Client: What surface does this nanobody cover on its target, a transcription elongation factor from Acetobacteraceae?

The target sequence is MSRAFVSEEAEENRASAVPERPVSAHPNLVTPNGLALIDSALASAQAALADTASDDTVRPRRLRDLRYWQARRATAMPIEARTSAPDEVVFGVLVTVKRGRTTSHFRIVGEDEADPAQGLLSYISPLAAALLGAEAGETVEIEGREPVQVLAIDV

The starting nanobody is QLQLQESGPGLVKPSETLSLTCTVSGGSINNPLVAVGWIRQPPGKGLEWIGHIWFNGSTNYNPSLENRVTISVDTSKNQFSLKLSSVTAADTAVYYCARTYYVGGYTPIRTVRGQGTLVTVSS

The predicted pose of the binder on its target:
């Protein structure tokens, strides 16, 4: 065994130690903004890799990030923006809800666009699951939490 | 209010094709989280799943029926259909159409079913 073989084995072991970023098994529904965010993340991952020397220790991480966004882009299912409010809560709508004395606004979005602090709720979250298919005026229940009433559905 | 209504002949002769239509109002079938399909209940027996179809045309059929079943969707009319070929007396049943919302690992969260229509297969 040569030193070159040991060096290559050590490099391969370092690369294999970078944990793979799991890709969601759920259908990859995206709003127009969600698709734009994925495209931007993919372009950024490509640029970061192109800027990385072949022997740079960060390169395995850059390759992993690129693989993740390539997978997200490849599985993206774009959902067109609606021009009018539907009769039931569906992906992409803005929902106004009341829980106790609090009124909140959420847009139901894809997993990569989700940002609860900004009112962007992943469609797979427990709250979104309870809201999807509900009509305005309907009260829905969430596992051991206060009931949530749908006040309005908007585009 | 979301409603489903079955329509079609109540009597079908053996060896012919059973054909039913379901009309949906108060909710769209052109929805990536929704599957629409058919179930039936033969006299004195339990419910039997026939199959379902997604907005993109993907179908899943009961393996015992798959050689004879076609489910189709017409999103412009908000309708879907069942064709069951080469029927026998064993296909006599109440047929229900259904619309199911799925979220998470494809877990059904809301199902709405029609009132059902009896189809008798008889000479």

Consultant: It covers mostly loops, plus some helix and strand, mixing hydrophobic and acidic side chains. Every structure and binding effect here is computed, and none is measured. Numbering runs sequentially along each chain, without an antibody scheme.

Client: What does G26K do? The binder's Gly26, in CDR1, only grazes target Asp87.

Consultant: Predicted affinity is essentially unchanged, so the start remains the running best. Lysine brushes target Asp87 and Glu135, probably too loosely for its charge to matter.

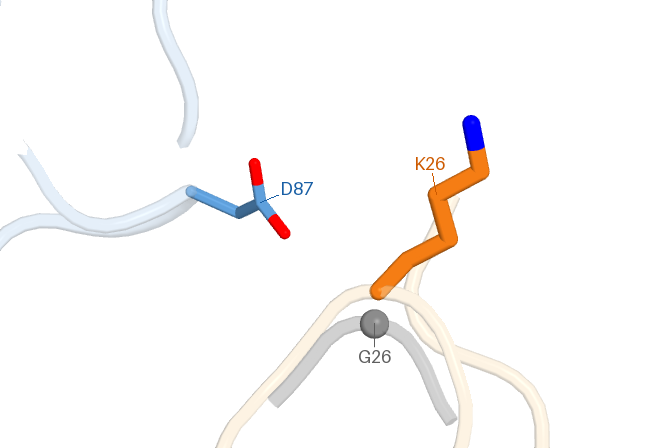
G26K beside target Asp87, with the old side chain gray, the new one orange and target residues blue. In every panel, a dashed line is a polar contact in that particular model; some don't hold up in repeat predictions, and the text doesn't count them.

Client: And R110F? In CDR3, Arg110 hydrogen-bonds to the target backbone at Ala130 and Leu132, rests against Gly133 and Ala134, and forms a salt bridge with Glu138.

Consultant: The modelled interaction gets much weaker, and the nanobody cannot be placed reliably. Phenylalanine has neither charge nor side-chain hydrogen-bond donors, which likely explains the loss.

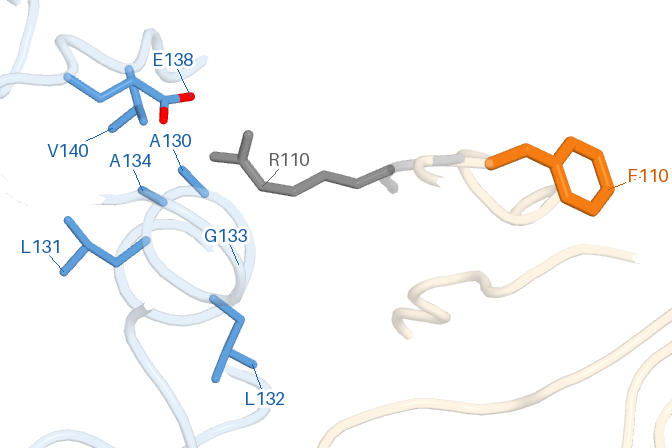
R110F with target Ala130, Leu132 and Glu138.

Client: What about R110L, putting an aliphatic side chain among those same partners?

Consultant: This mutant is predicted to bind far worse. No dependable arrangement emerges, suggesting that hydrophobic bulk cannot replace arginine's polar contacts.

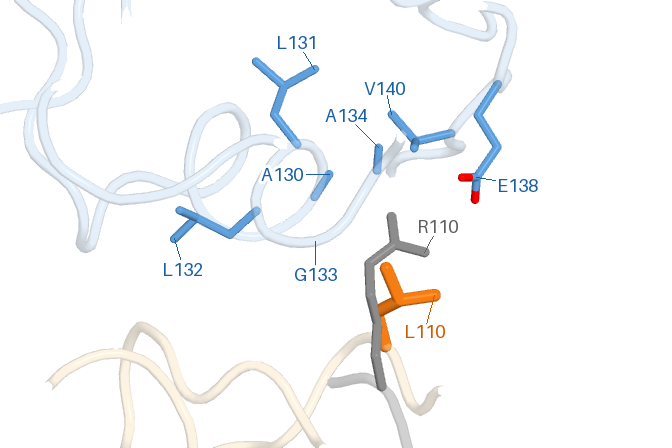
R110L with target Ala130, Leu132 and Glu138.

Client: Suppose Y101E accompanies R110L. Tyr101, in CDR3, hydrogen-bonds to the backbone of target Val89 and lies against Leu132 and Gly133.

Consultant: Predicted affinity is far lower, with no trustworthy binding geometry. R110L alone does that too, so the pair says little about Y101E.

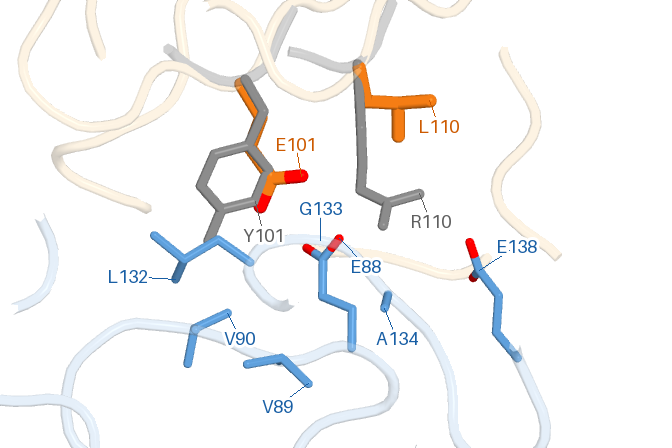
Y101E and R110L, laid onto the earlier design's pose, with target Glu88, Val89, Leu132 and Glu138.

Client: How does G104P fare? Gly104, in CDR3, just skims target His26.

Consultant: The modelled interaction gets stronger, making this the running best. Proline nestles against target His26, Pro27 and Tyr123. The binder's Tyr106 also gains contact with target Ile124 and Ala129, including a hydrogen bond to the Ile124 backbone. The ring probably fills space while stiffening the loop in a useful shape.

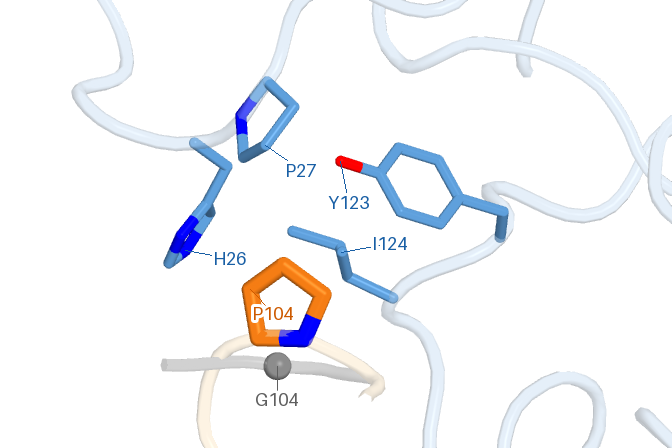
G104P with target His26, Pro27, Tyr123 and Ile124.

Client: With Pro104 kept, what about L33D? Leu33, in CDR1, sits against target Leu29, Tyr123 and Leu132.

Consultant: It is predicted to bind far worse, and its placement becomes uncertain. Burying a charge in that hydrophobic patch is likely costly.

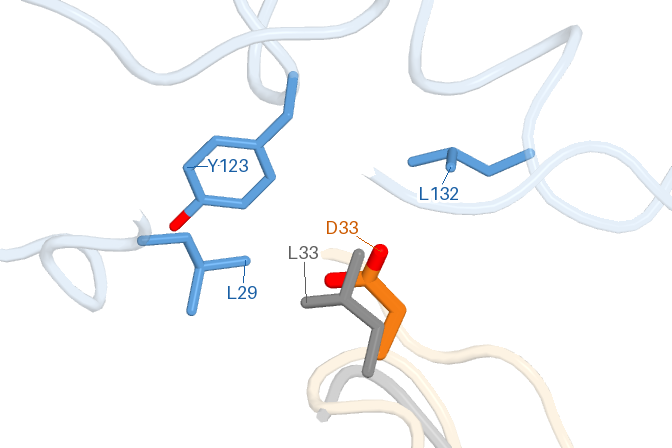
L33D with target Leu29, Tyr123 and Leu132.

Client: And P104I with Y106W? Pro104 touches target His26, Pro27 and Tyr123, while Tyr106 bonds to the Ile124 backbone and touches Ile124, Pro126 and Ala129.

Consultant: Together they make predicted affinity much lower. Isoleucine only grazes target His26, Ile124 and Ala129, and tryptophan finds no lasting contact. The loop may lose its fit, though neither substitution can be blamed separately.

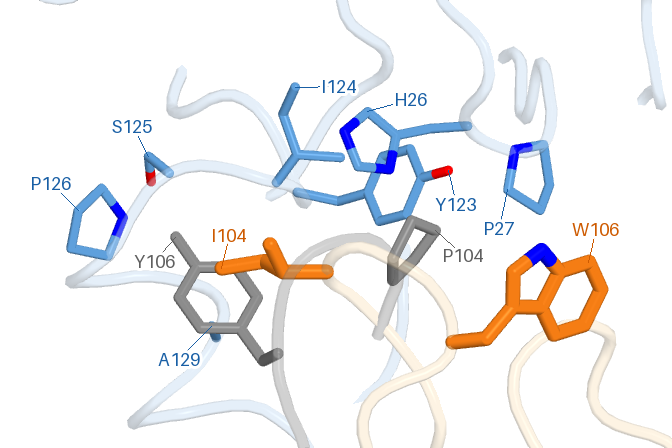
P104I and Y106W with target His26, Tyr123, Ile124 and Ala129.

Client: What if Y106R alone replaces that tyrosine beside target Ile124?

Consultant: The modelled interaction gets weaker. Arginine keeps the backbone hydrogen bond and still meets target Pro126 and Ala129, but loses the packing against Ile124. The bond alone seems insufficient.

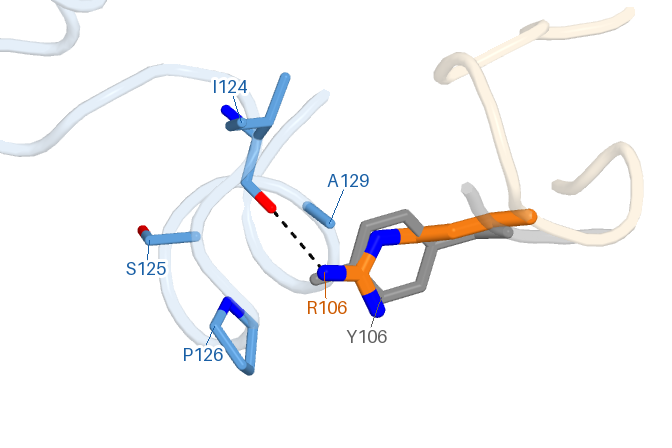
Y106R with target Ile124, Pro126 and Ala129.

Client: What does R99E do? Arg99, in CDR3, forms a salt bridge with target Glu88.

Consultant: Predicted affinity is far lower, and no convincing complex forms. The reversal presumably turns attraction to Glu88 into repulsion.

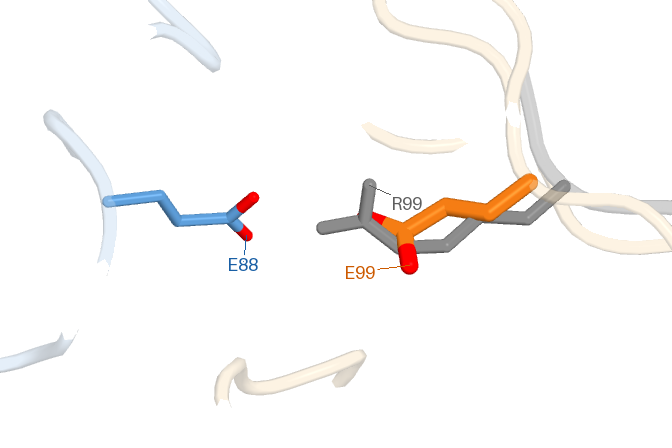
R99E with target Glu88.

Client: And Y106I, replacing the tyrosine that lies along target Ile124, Pro126 and Ala129?

Consultant: That mutant is predicted to bind worse. Only the Ala129 contact survives, probably because isoleucine is shorter and its side chain cannot hydrogen-bond.

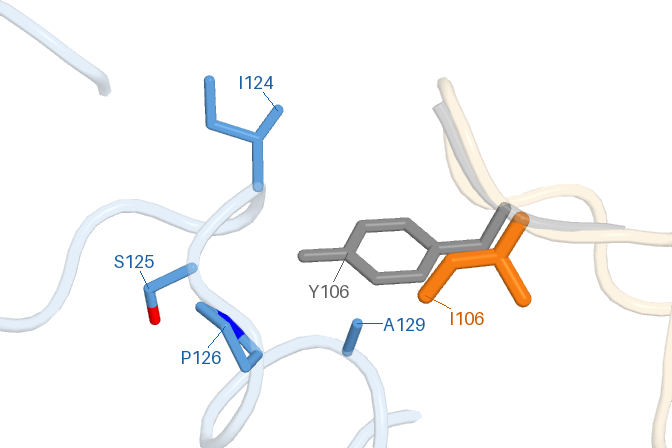
Y106I with target Ile124, Pro126 and Ala129.

Client: How about Y101M with I109F? Here Tyr101 touches target Glu88, Leu132 and Gly133 and bonds to the Val89 backbone. Ile109, also in CDR3, skims target Ala129 and Leu132.

Consultant: The pair gives a weaker modelled interaction. Methionine keeps Leu132 and Gly133 but loses Glu88 and Val89, while phenylalanine stays as peripheral as isoleucine. Elsewhere, binder Val103 gains target Leu132, and Tyr106 loses its packing against target Ile124. Losing the aromatic ring at 101 may matter, but the substitutions are not separated.

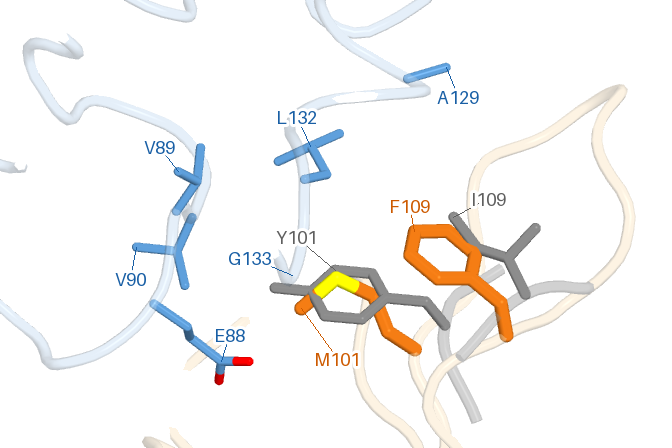
Y101M and I109F with target Glu88, Val89, Ala129 and Leu132.

Client: What about Y101E by itself, at that same site between target Glu88 and Leu132?

Consultant: Predicted affinity is much lower, with no reliable placement. Glutamate removes the ring and brings negative charge near Glu88, and either could hurt.

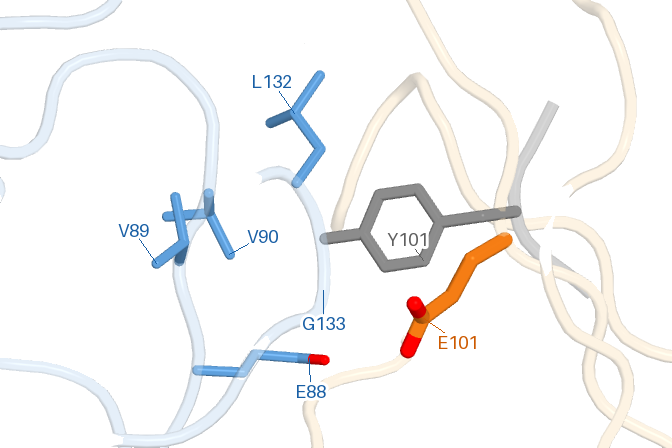
Y101E, laid onto the earlier design's pose, with target Glu88, Val89 and Leu132.

Client: And F55Y with I109R? Phe55, in CDR2, touches target Met77 in the starting design but has no consistent partner in the running best. Ile109 still skims target Ala129 and Leu132.

Consultant: This mutant is predicted to bind better and becomes the running best, carrying both substitutions forward. Tyr55 brushes Met77, and Arg109 hydrogen-bonds to the Ala129 backbone. That bond is a plausible contributor, though the gain belongs to the pair.

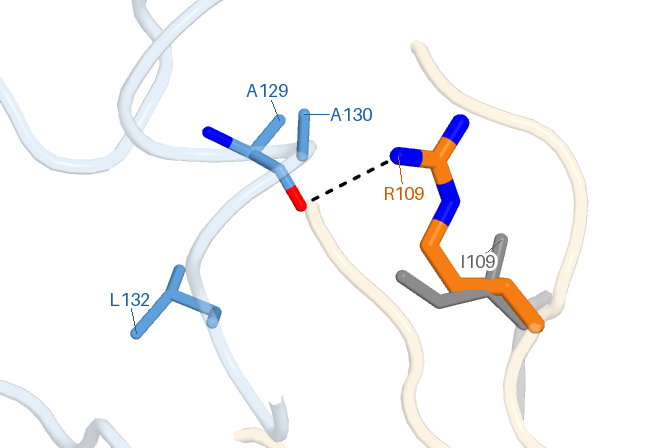
I109R with target Ala129, Ala130 and Leu132.

Client: What about Y106F with R110Q? Tyr106 now touches target Ile124 and Ala129 and keeps its backbone bond. Arg110 retains its backbone bonds and its bridge to target Glu138.

Consultant: The modelled interaction gets far weaker. Phe106 meets target Ser125, Pro126 and Ala129 but, lacking the hydroxyl, makes no bond to Ile124. Gln110 holds no persistent contact, although binder Arg109 gains a bond to the backbone of target Leu132. Lost polar contacts at either position could be responsible.

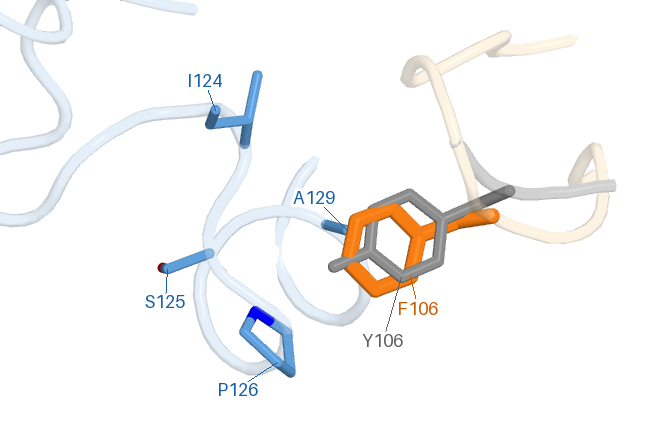
Y106F with target Ile124, Ser125, Pro126 and Ala129.

Client: And R110M alone, setting a long, flexible side chain where arginine meets the target backbone and Glu138?

Consultant: It is predicted to bind far worse. Methionine settles on nothing, and binder Tyr101 loses target Glu88. Arg109 again bonds to the target's Leu132 backbone without making up the loss. Apparently length cannot replace arginine's charged, hydrogen-bonding tip.

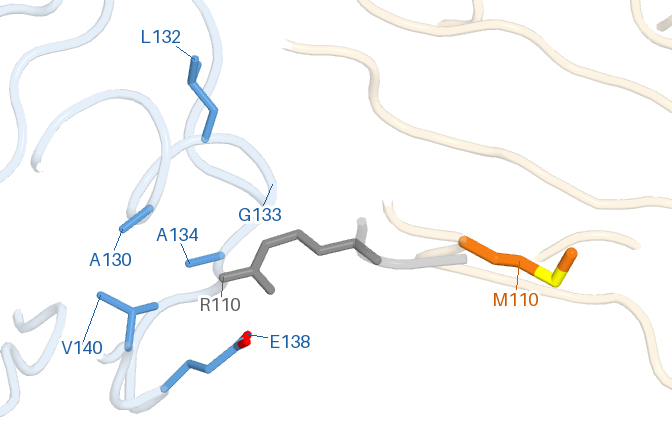
R110M with target Ala130, Leu132 and Glu138.

Client: What does R109G do? Arg109 hydrogen-bonds to the backbone of target Ala129.

Consultant: Predicted affinity is much lower. Glycine makes no stable contact, and binder Pro104 loses its packing against target Tyr123 and Ile124. Beyond removing a bond, glycine may loosen the whole loop.

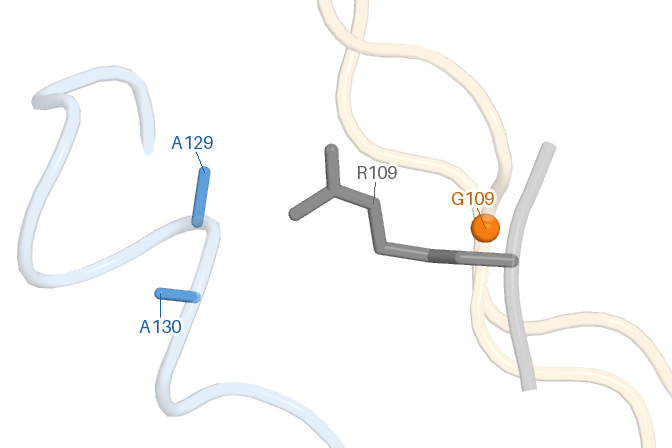
R109G with target Ala129 and Ala130.

Client: And Y101W? In the running best, Tyr101 lies against target Glu88, Leu132 and Gly133.

Consultant: The modelled interaction gets stronger, so this becomes the running best. Tryptophan keeps Leu132 and Gly133 and trades Glu88 for Val90. Its larger ring probably suits that hydrophobic surface better.

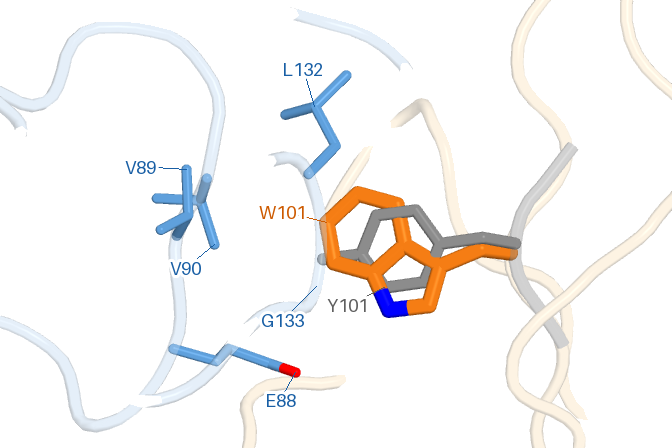
Y101W with target Glu88, Val90, Leu132 and Gly133.

Client: Which design ranks highest overall?

Consultant: The one carrying F55Y, Y101W, G104P and I109R. It is predicted to bind far better than the start, with a confidently modelled interface.

Its sequence is QLQLQESGPGLVKPSETLSLTCTVSGGSINNPLVAVGWIRQPPGKGLEWIGHIWYNGSTNYNPSLENRVTISVDTSKNQFSLKLSSVTAADTAVYYCARTWYVPGYTPRRTVRGQGTLVTVSS

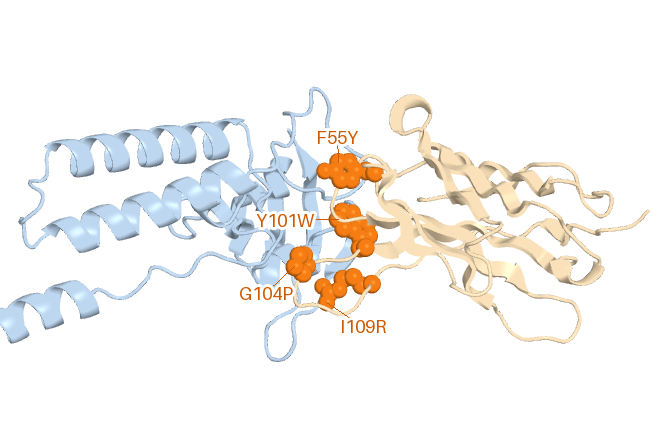
The whole final complex, with the target pale blue, the binder pale orange and side chains that differ from the start as orange spheres.

Client: So what does this target want from a binder?

Consultant: The predictions favor an interface carried mainly by CDR3, with arginines supplying much of the polar contact. Binder Arg99 pairs with target Glu88, Arg110 engages Glu138 and the nearby backbone, and Arg109 reaches the Ala129 backbone.

They also favor close packing: a large aromatic at binder position 101 against target Val90 and Leu132, proline at 104 against His26, Pro27, Tyr123 and Ile124, and tyrosine at 106 to both touch and hydrogen-bond Ile124. In CDR1, hydrophobic Pro32 and Leu33 cover the patch around target Leu29.

They disfavor acidic residues at binder positions 33, 99 and 101, hydrophobic replacements for Arg110, glycine at 109, and arginine or isoleucine at 106.